# A helical minibinder against a COQ10 START domain protein

The starting design is a 64-residue helical minibinder, and its target is a coenzyme Q-binding COQ10 START domain-containing protein from Methylococcales.

Target sequence: MSSFHKQVTVHYTADQMYELVNDINAYSTFIPLCVSSEVHEQDHKLRATIKIAKGKIGFGFTTVNTMEKGRSITMNLENGPFKTLKGVWQFNPLGTEECIISLHFDFDFSNKLLGVALGGLFKQLCDSMVESFRKQAAVRYG

Starting binder sequence: DKDLEQLGMTLEDMRQVVRFLLKAPGKARELRKIGAQMTPDDFEVFMSLVIRVTKEMEAEEANN

This is the structural model for those sequences.
Amino acid sequence: MSSFHKQVTVHYTADQMYELVNDINAYSTFIPLCVSSEVHEQDHKLRATIKIAKGKIGFGFTTVNTMEKGRSITMNLENGPFKTLKGVWQFNPLGTEECIISLHFDFDFSNKLLGVALGGLFKQLCDSMVESFRKQAAVRYG
Amino acid sequence: DKDLEQLGMTLEDMRQVVRFLLKAPGKARELRKIGAQMTPDDFEVFMSLVIRVTKEMEAEEANN
């Protein structure tokens, strides 16, 4: 079992950052490792499919997302090269114009060979996502 | 398959490599040894084949 955790304080509200992070269709336009991102809403479930790549190394995965508006996004594995995958974004207000955004993933690839081959790429995606959202907030909100 | 042709391998060659790697106690070490015998471009192709073929073999074992 592997995990990733990263948090940053940003000068944007929790609501602003929640809306930015929950706009999954836009990911491929500003997250360098994300080559495609799609959202499909069926049967009261929001499904997100993310494809990541660095050079010829890549993979895709699909999560079912559960949202607490302005507070959290929980991502549970539906499809991908994982035995298990669970992620949580949290958006914690700091006063009126700031928040802490945090990303946590617990994950285990389908086998140890895939873990050796893809684990670094997945962690790099997670790290890149946090920084990309920090930068994109300035683009979207000023 | 252009990636297999680039490496001069058949699909069955690649499947045997994946079987070896799946059983190896030090998978990262074996991959480094293999990569040392290739150009960086060839190793990138090799790793993409390892990932693809491993996923295909898992799918075959899980269902048919």

Binder helix 4 supplies most of the interface. Its Glu44, Val45 and Ser48 lie against the target loop residue Lys56, with Glu44 hydrogen bonding to that residue's backbone. Further along, Met47, Val50, Ile51, Thr54 and Lys55 cover a hydrophobic target patch formed by Leu113, Leu114, Ala117 and Leu118 on a helix and Ile57 on a strand. Binder Glu58 hydrogen bonds to target Asn111.

From the other binder helices, Leu21, Leu22 and Lys27 converge on target Leu113, and Asp3 forms a salt bridge with target Lys56. All structures and binding effects here are computed estimates, and none has been tested experimentally.

Each variant is built on the best design so far, the current lead, and compared with it. Substitutions always refer to the binder.

## Asp3→Tyr

Think of Asp3→Tyr as a predicted downgrade to binding. Tyrosine removes the negative charge that pairs helix 1 with target Lys56 and adds a bulky ring. Either could matter, since the variant cannot be placed reliably on the target. The starting design remains the current lead.

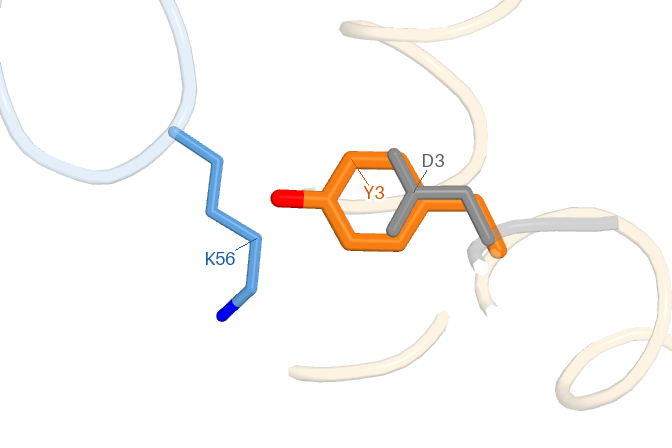
Asp3→Tyr beside target Lys56, with the old side chain in gray, the new one in orange and the target in blue. Here and below, any dashes link polar atoms that lie close in one sampled model; the text follows the consensus of the predictions, so the two can differ.

## Leu21→Met/Glu58→Thr

If Leu21→Met/Glu58→Thr is applied, binding is expected to go down. Methionine puts a more flexible chain against target Leu113, and threonine may be too short to keep the hydrogen bond to target Asn111. With no dependable model of the complex, the causes cannot be separated. Both are dropped.

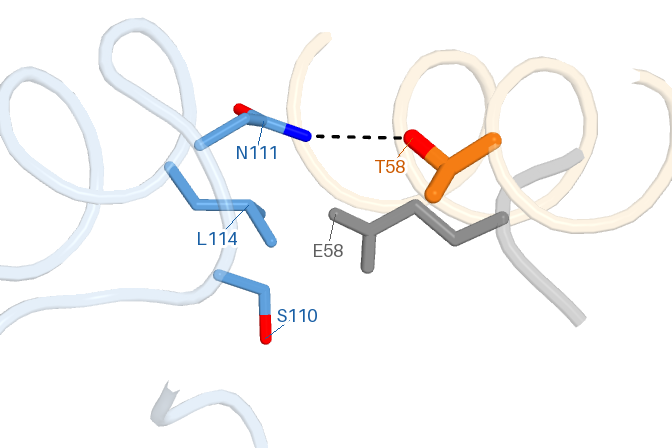
Glu58→Thr with target Ser110, Asn111 and Leu114.

## Leu22→Val/Glu44→Tyr

Computed for Leu22→Val/Glu44→Tyr: weaker binding. Valine has less reach toward target Leu113, while tyrosine replaces the carboxylate that bonds to the target Lys56 backbone. Either loss is plausible, but the variant's position is uncertain, and the current lead stands.

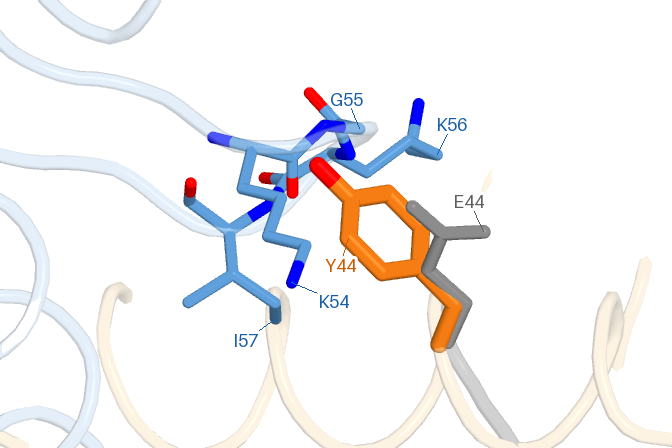
Glu44→Tyr laid onto the earlier design's pose, with target Lys54, Gly55, Lys56 and Ile57.

## Ser48→Ala/Val50→Leu

The modeled effect of Ser48→Ala/Val50→Leu on binding is favorable. Both helix 4 positions keep their partners, target Lys56 for Ala48 and target Leu113 for Leu50. Binder Leu22 gains contact with target Asn111 and binder Met47 with target Ile57, while binder Glu44 leaves target Gly55.

Alanine and leucine both favor helices more than the residues they replace, and leucine offers more nonpolar surface. Either substitution could explain the gain, and the pair becomes the current lead.

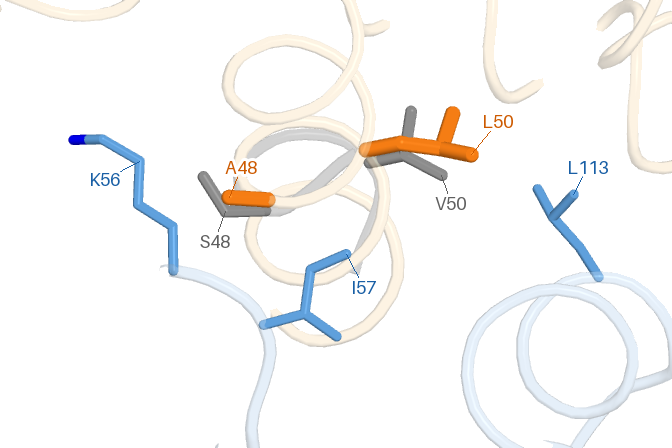
Ser48→Ala/Val50→Leu with target Lys56, Ile57 and Leu113.

## Ala28→Leu/Ala48→Val

Think of Ala28→Leu/Ala48→Val as a downgrade to predicted binding. Leu28, on helix 3, rests against target Val116, which alanine only grazes, and Val48 still meets target Lys56. However, binder Lys27 loses target Leu113, binder Val45 loses target Lys56, and binder Ile51 loses target Ile57. Added bulk at one or both sites may push the neighbors away. Both alanines stay.

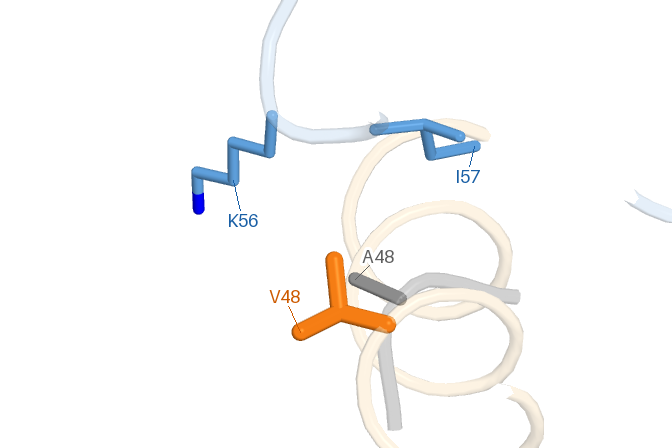
Ala48→Val with target Lys56 and Ile57.

## Glu58→Phe

If Glu58→Phe is applied, modeled binding goes down. In the current lead, Glu58 hydrogen bonds to both Ser110 and Asn111 in a target loop. Phenylalanine cannot make those bonds, and the variant finds no reliable placement. This single substitution suggests that the site prefers a polar partner, and Glu58 is kept.

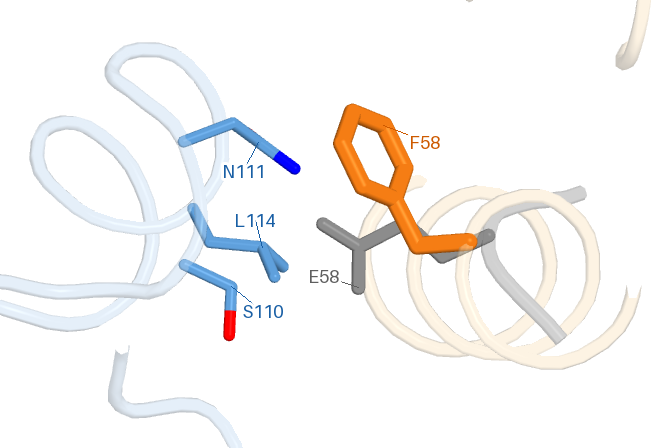
Glu58→Phe with target Ser110, Asn111 and Leu114.

## Pro25→Glu/Ala28→Glu

Computed for Pro25→Glu/Ala28→Glu: essentially unaltered binding. Position 25 sits in a binder loop and has no lasting target contact with either side chain. Glu28 only brushes target Val116, as alanine does. These peripheral sites appear to tolerate the charges without benefit, so the current lead is unchanged.

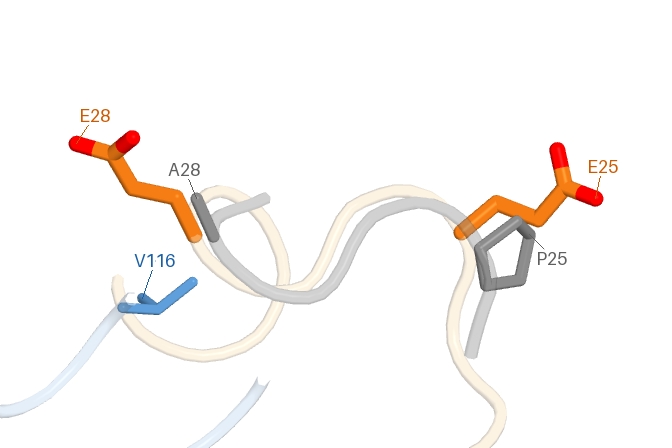
Pro25→Glu/Ala28→Glu with target Val116.

## Asp3→Glu/Glu44→Gln

The predicted effect of Asp3→Glu/Glu44→Gln on binding is strongly detrimental. Both original residues engage target Lys56. Glu3 keeps the charge but lengthens the side chain, while Gln44 keeps the length but loses the charge. These conservative changes may upset the geometry or attraction around that lysine, though no trustworthy pose shows which. Neither is kept.

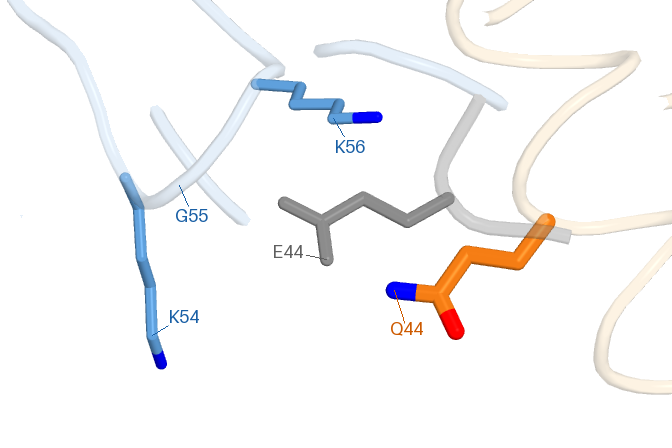
Glu44→Gln with target Lys54, Gly55 and Lys56.

## Glu44→Asp/Thr54→Val

Think of Glu44→Asp/Thr54→Val as an expected downgrade to binding. Aspartate retains the charge but may fall short of the target Lys56 backbone. Valine removes the hydroxyl from a side chain that touches target Leu114. The complex is too uncertain to assign the loss to either, and both are discarded.

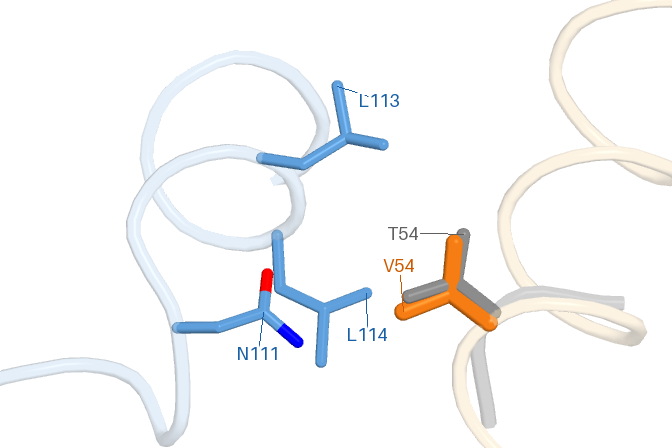
Thr54→Val with target Asn111, Leu113 and Leu114.

## Leu22→Gln/Leu31→Tyr

If Leu22→Gln/Leu31→Tyr is applied, binding is predicted to fall sharply. Leu22 lies against target Asn111 and Leu113, while Leu31 only skims target Leu113 and Val116. A polar amide may suit the first site poorly, and a large ring may crowd the second. No reliable arrangement emerges to test either idea, and both leucines stay.

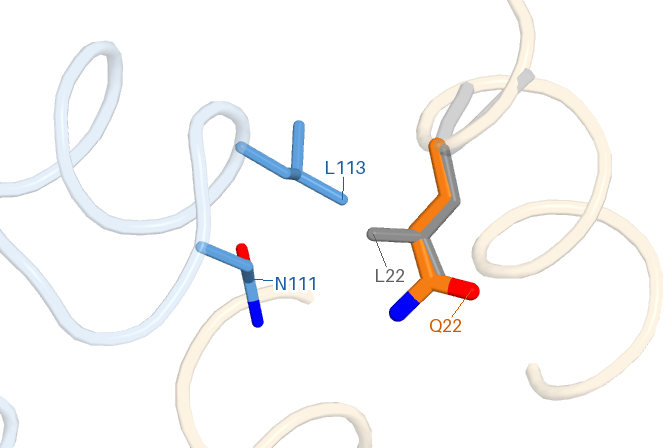
Leu22→Gln laid onto the earlier design's pose, with target Asn111 and Leu113.

## Gln16→Arg/Lys27→Gly

Computed for Gln16→Arg/Lys27→Gly: much tighter binding. Position 16, on helix 2, has no persistent target contact before or after. Glycine gives up the contacts of Lys27 with target Lys112 and Leu113, but the backbones of binder Leu22 and Ala24 now hydrogen bond to target Lys112.

Removing the side chain may let Lys112 approach, although Arg16 could also contribute indirectly. The pair is carried forward as the current lead.

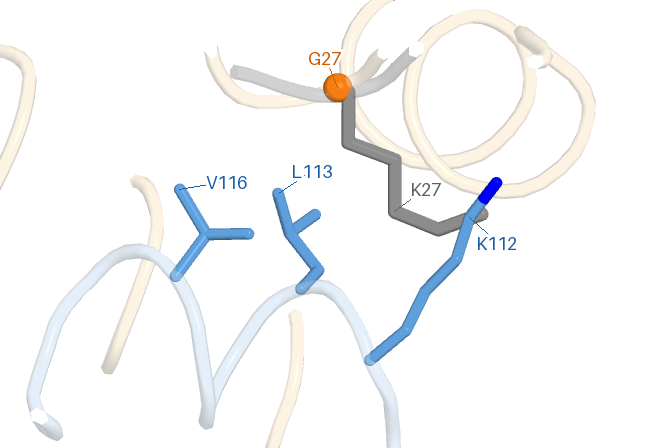
Lys27→Gly with target Lys112, Leu113 and Val116.

## Lys55→Met

The computed effect of Lys55→Met on binding is favorable. Methionine keeps the contact with target Leu114 and also reaches target Pro81. A flexible, uncharged side chain probably suits this nonpolar surface better than one ending in a charge. The gain belongs to this substitution alone, and Met55 joins the current lead.

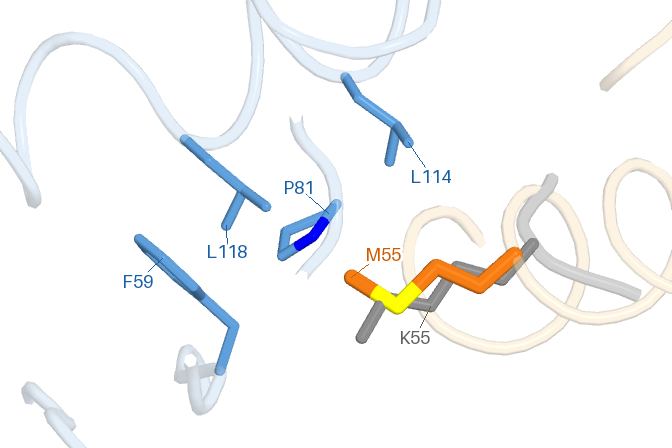
Lys55→Met with target Phe59, Pro81, Leu114 and Leu118.

## Gly27→Lys/Gln37→Arg

Think of Gly27→Lys/Gln37→Arg as a predicted upgrade to binding. The restored Lys27 again lies along target Lys112 and Leu113. Binder Ala24 loses its backbone bond to Lys112, and binder Ile51 loses target Ile57. Position 37, on helix 3, stays clear of the interface.

Both substitutions enter the current lead, though the contacts do not fully explain why. Removing and restoring Lys27 each accompany a predicted gain, each time with a new arginine, so neither residue at position 27 is shown to be superior.

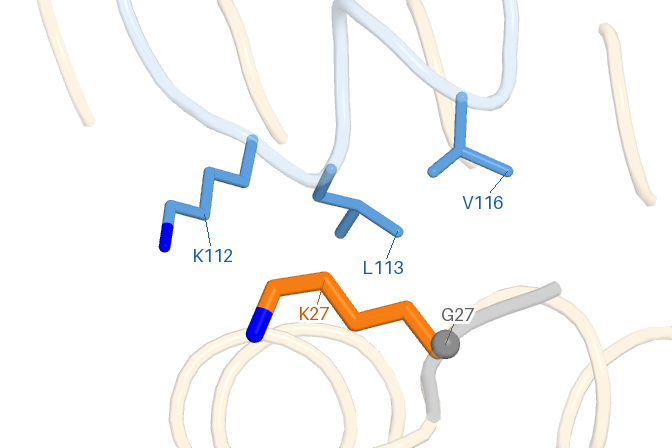
Gly27→Lys with target Lys112, Leu113 and Val116.

## Asp3→Asn/Glu44→Lys

If Asp3→Asn/Glu44→Lys is applied, binding is expected to drop. Asp3 has no stable target contact in the current lead, and Asn3 has none either. Lys44 loses the backbone hydrogen bond to target Lys56 and hardly meets that residue, although binder Ile51 regains target Ile57. The lost bond and the neighboring positive charges make position 44 the likelier cause. The pair is dropped.

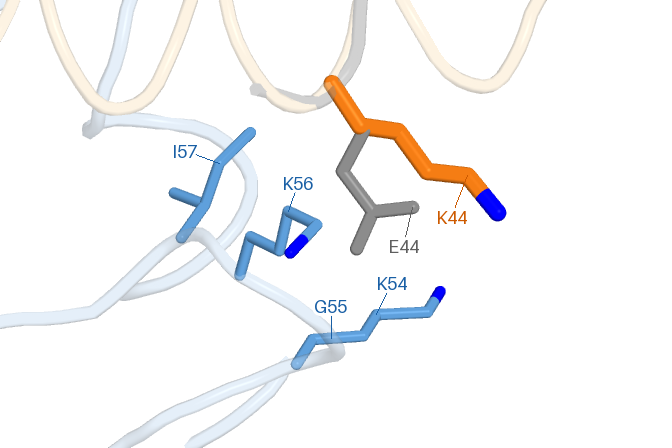
Glu44→Lys with target Lys54, Gly55, Lys56 and Ile57.

## Lys27→Trp

Computed for Lys27→Trp: much weaker binding. Tryptophan keeps contact with target Lys112 but exchanges target Leu113 for Val116. On helix 4, binder Ile51 gains target Ile57 as binder Met47 loses it. Since both glycine and lysine are accommodated here, the rigid bulk of the ring is the likely problem. Lys27 stays.

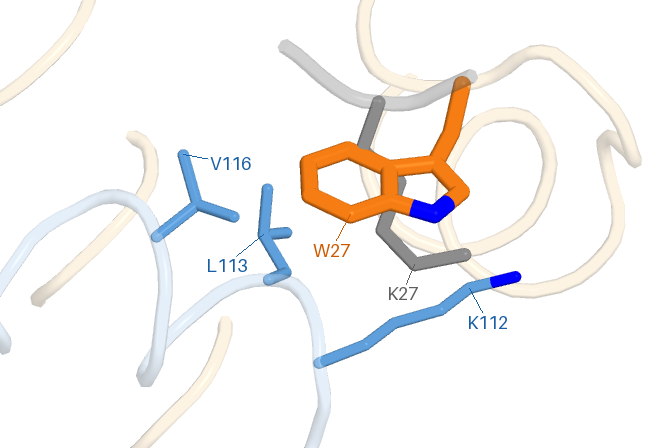
Lys27→Trp with target Lys112, Leu113 and Val116.

## Leu22→Met/Ile51→Phe

The modeled effect of Leu22→Met/Ile51→Phe on binding is strongly detrimental. Methionine changes the shape presented to target Asn111 and Leu113, and phenylalanine may be too large where Ile51 meets target Ala117 and Leu118. Without a credible pose, neither can be singled out. The current lead is retained.

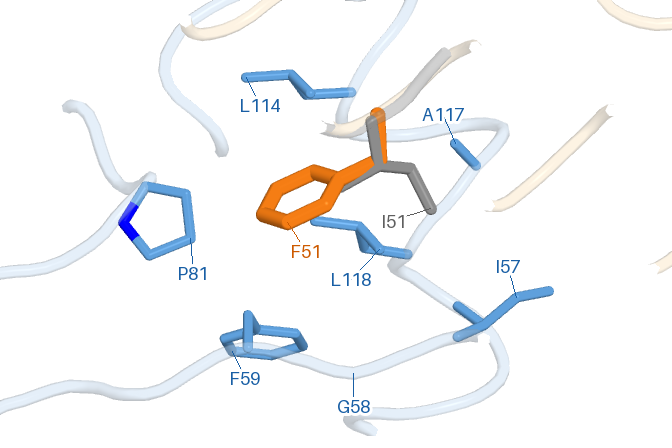
Ile51→Phe with target Ile57, Gly58, Phe59, Pro81, Leu114, Ala117 and Leu118.

## The resulting design

The best design overall carries Gln16→Arg/Gln37→Arg/Ser48→Ala/Val50→Leu/Lys55→Met, with position 27 back at lysine. It is predicted to bind far better than the starting design, and its interface is modeled with confidence.

Final binder sequence: DKDLEQLGMTLEDMRRVVRFLLKAPGKARELRKIGARMTPDDFEVFMALLIRVTMEMEAEEANN

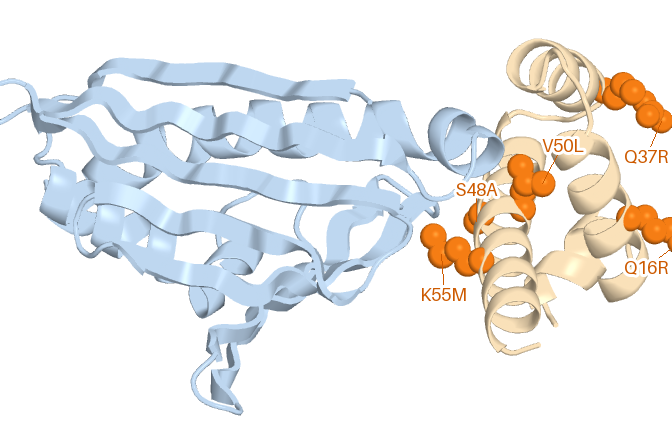
The whole final complex, with the target in pale blue, the binder in pale orange and the side chains that differ from the start as orange spheres.

## What this target wants from a binder

The predictions favor aliphatic side chains over the target's hydrophobic helix. Binder Leu21, Leu22 and Leu50 surround target Leu113, binder Met47 and Ile51 cover target Ala117, and binder Thr54 and Met55 meet target Leu114. Methionine at position 55, reaching target Pro81, is the only improvement traced to a single substitution.

At the edges, the models prefer glutamates: binder Glu44 for the target Lys56 backbone, and binder Glu58 for target Ser110 and Asn111. Every variant replacing either has weaker predicted binding, though only Glu58→Phe is tested alone. Binder position 48 seems best kept small, and position 27 accepts lysine or glycine. Arginines at binder positions 16 and 37 accompany gains, but their role is unresolved.

The predictions argue against aromatic rings at binder positions 3, 27 and 58 and, on paired evidence only, at 31, 44 and 51. Paired variants also caution against replacing Leu22 or enlarging positions 28 and 48 together. They favor modest nonpolar refinements that leave the polar anchors intact.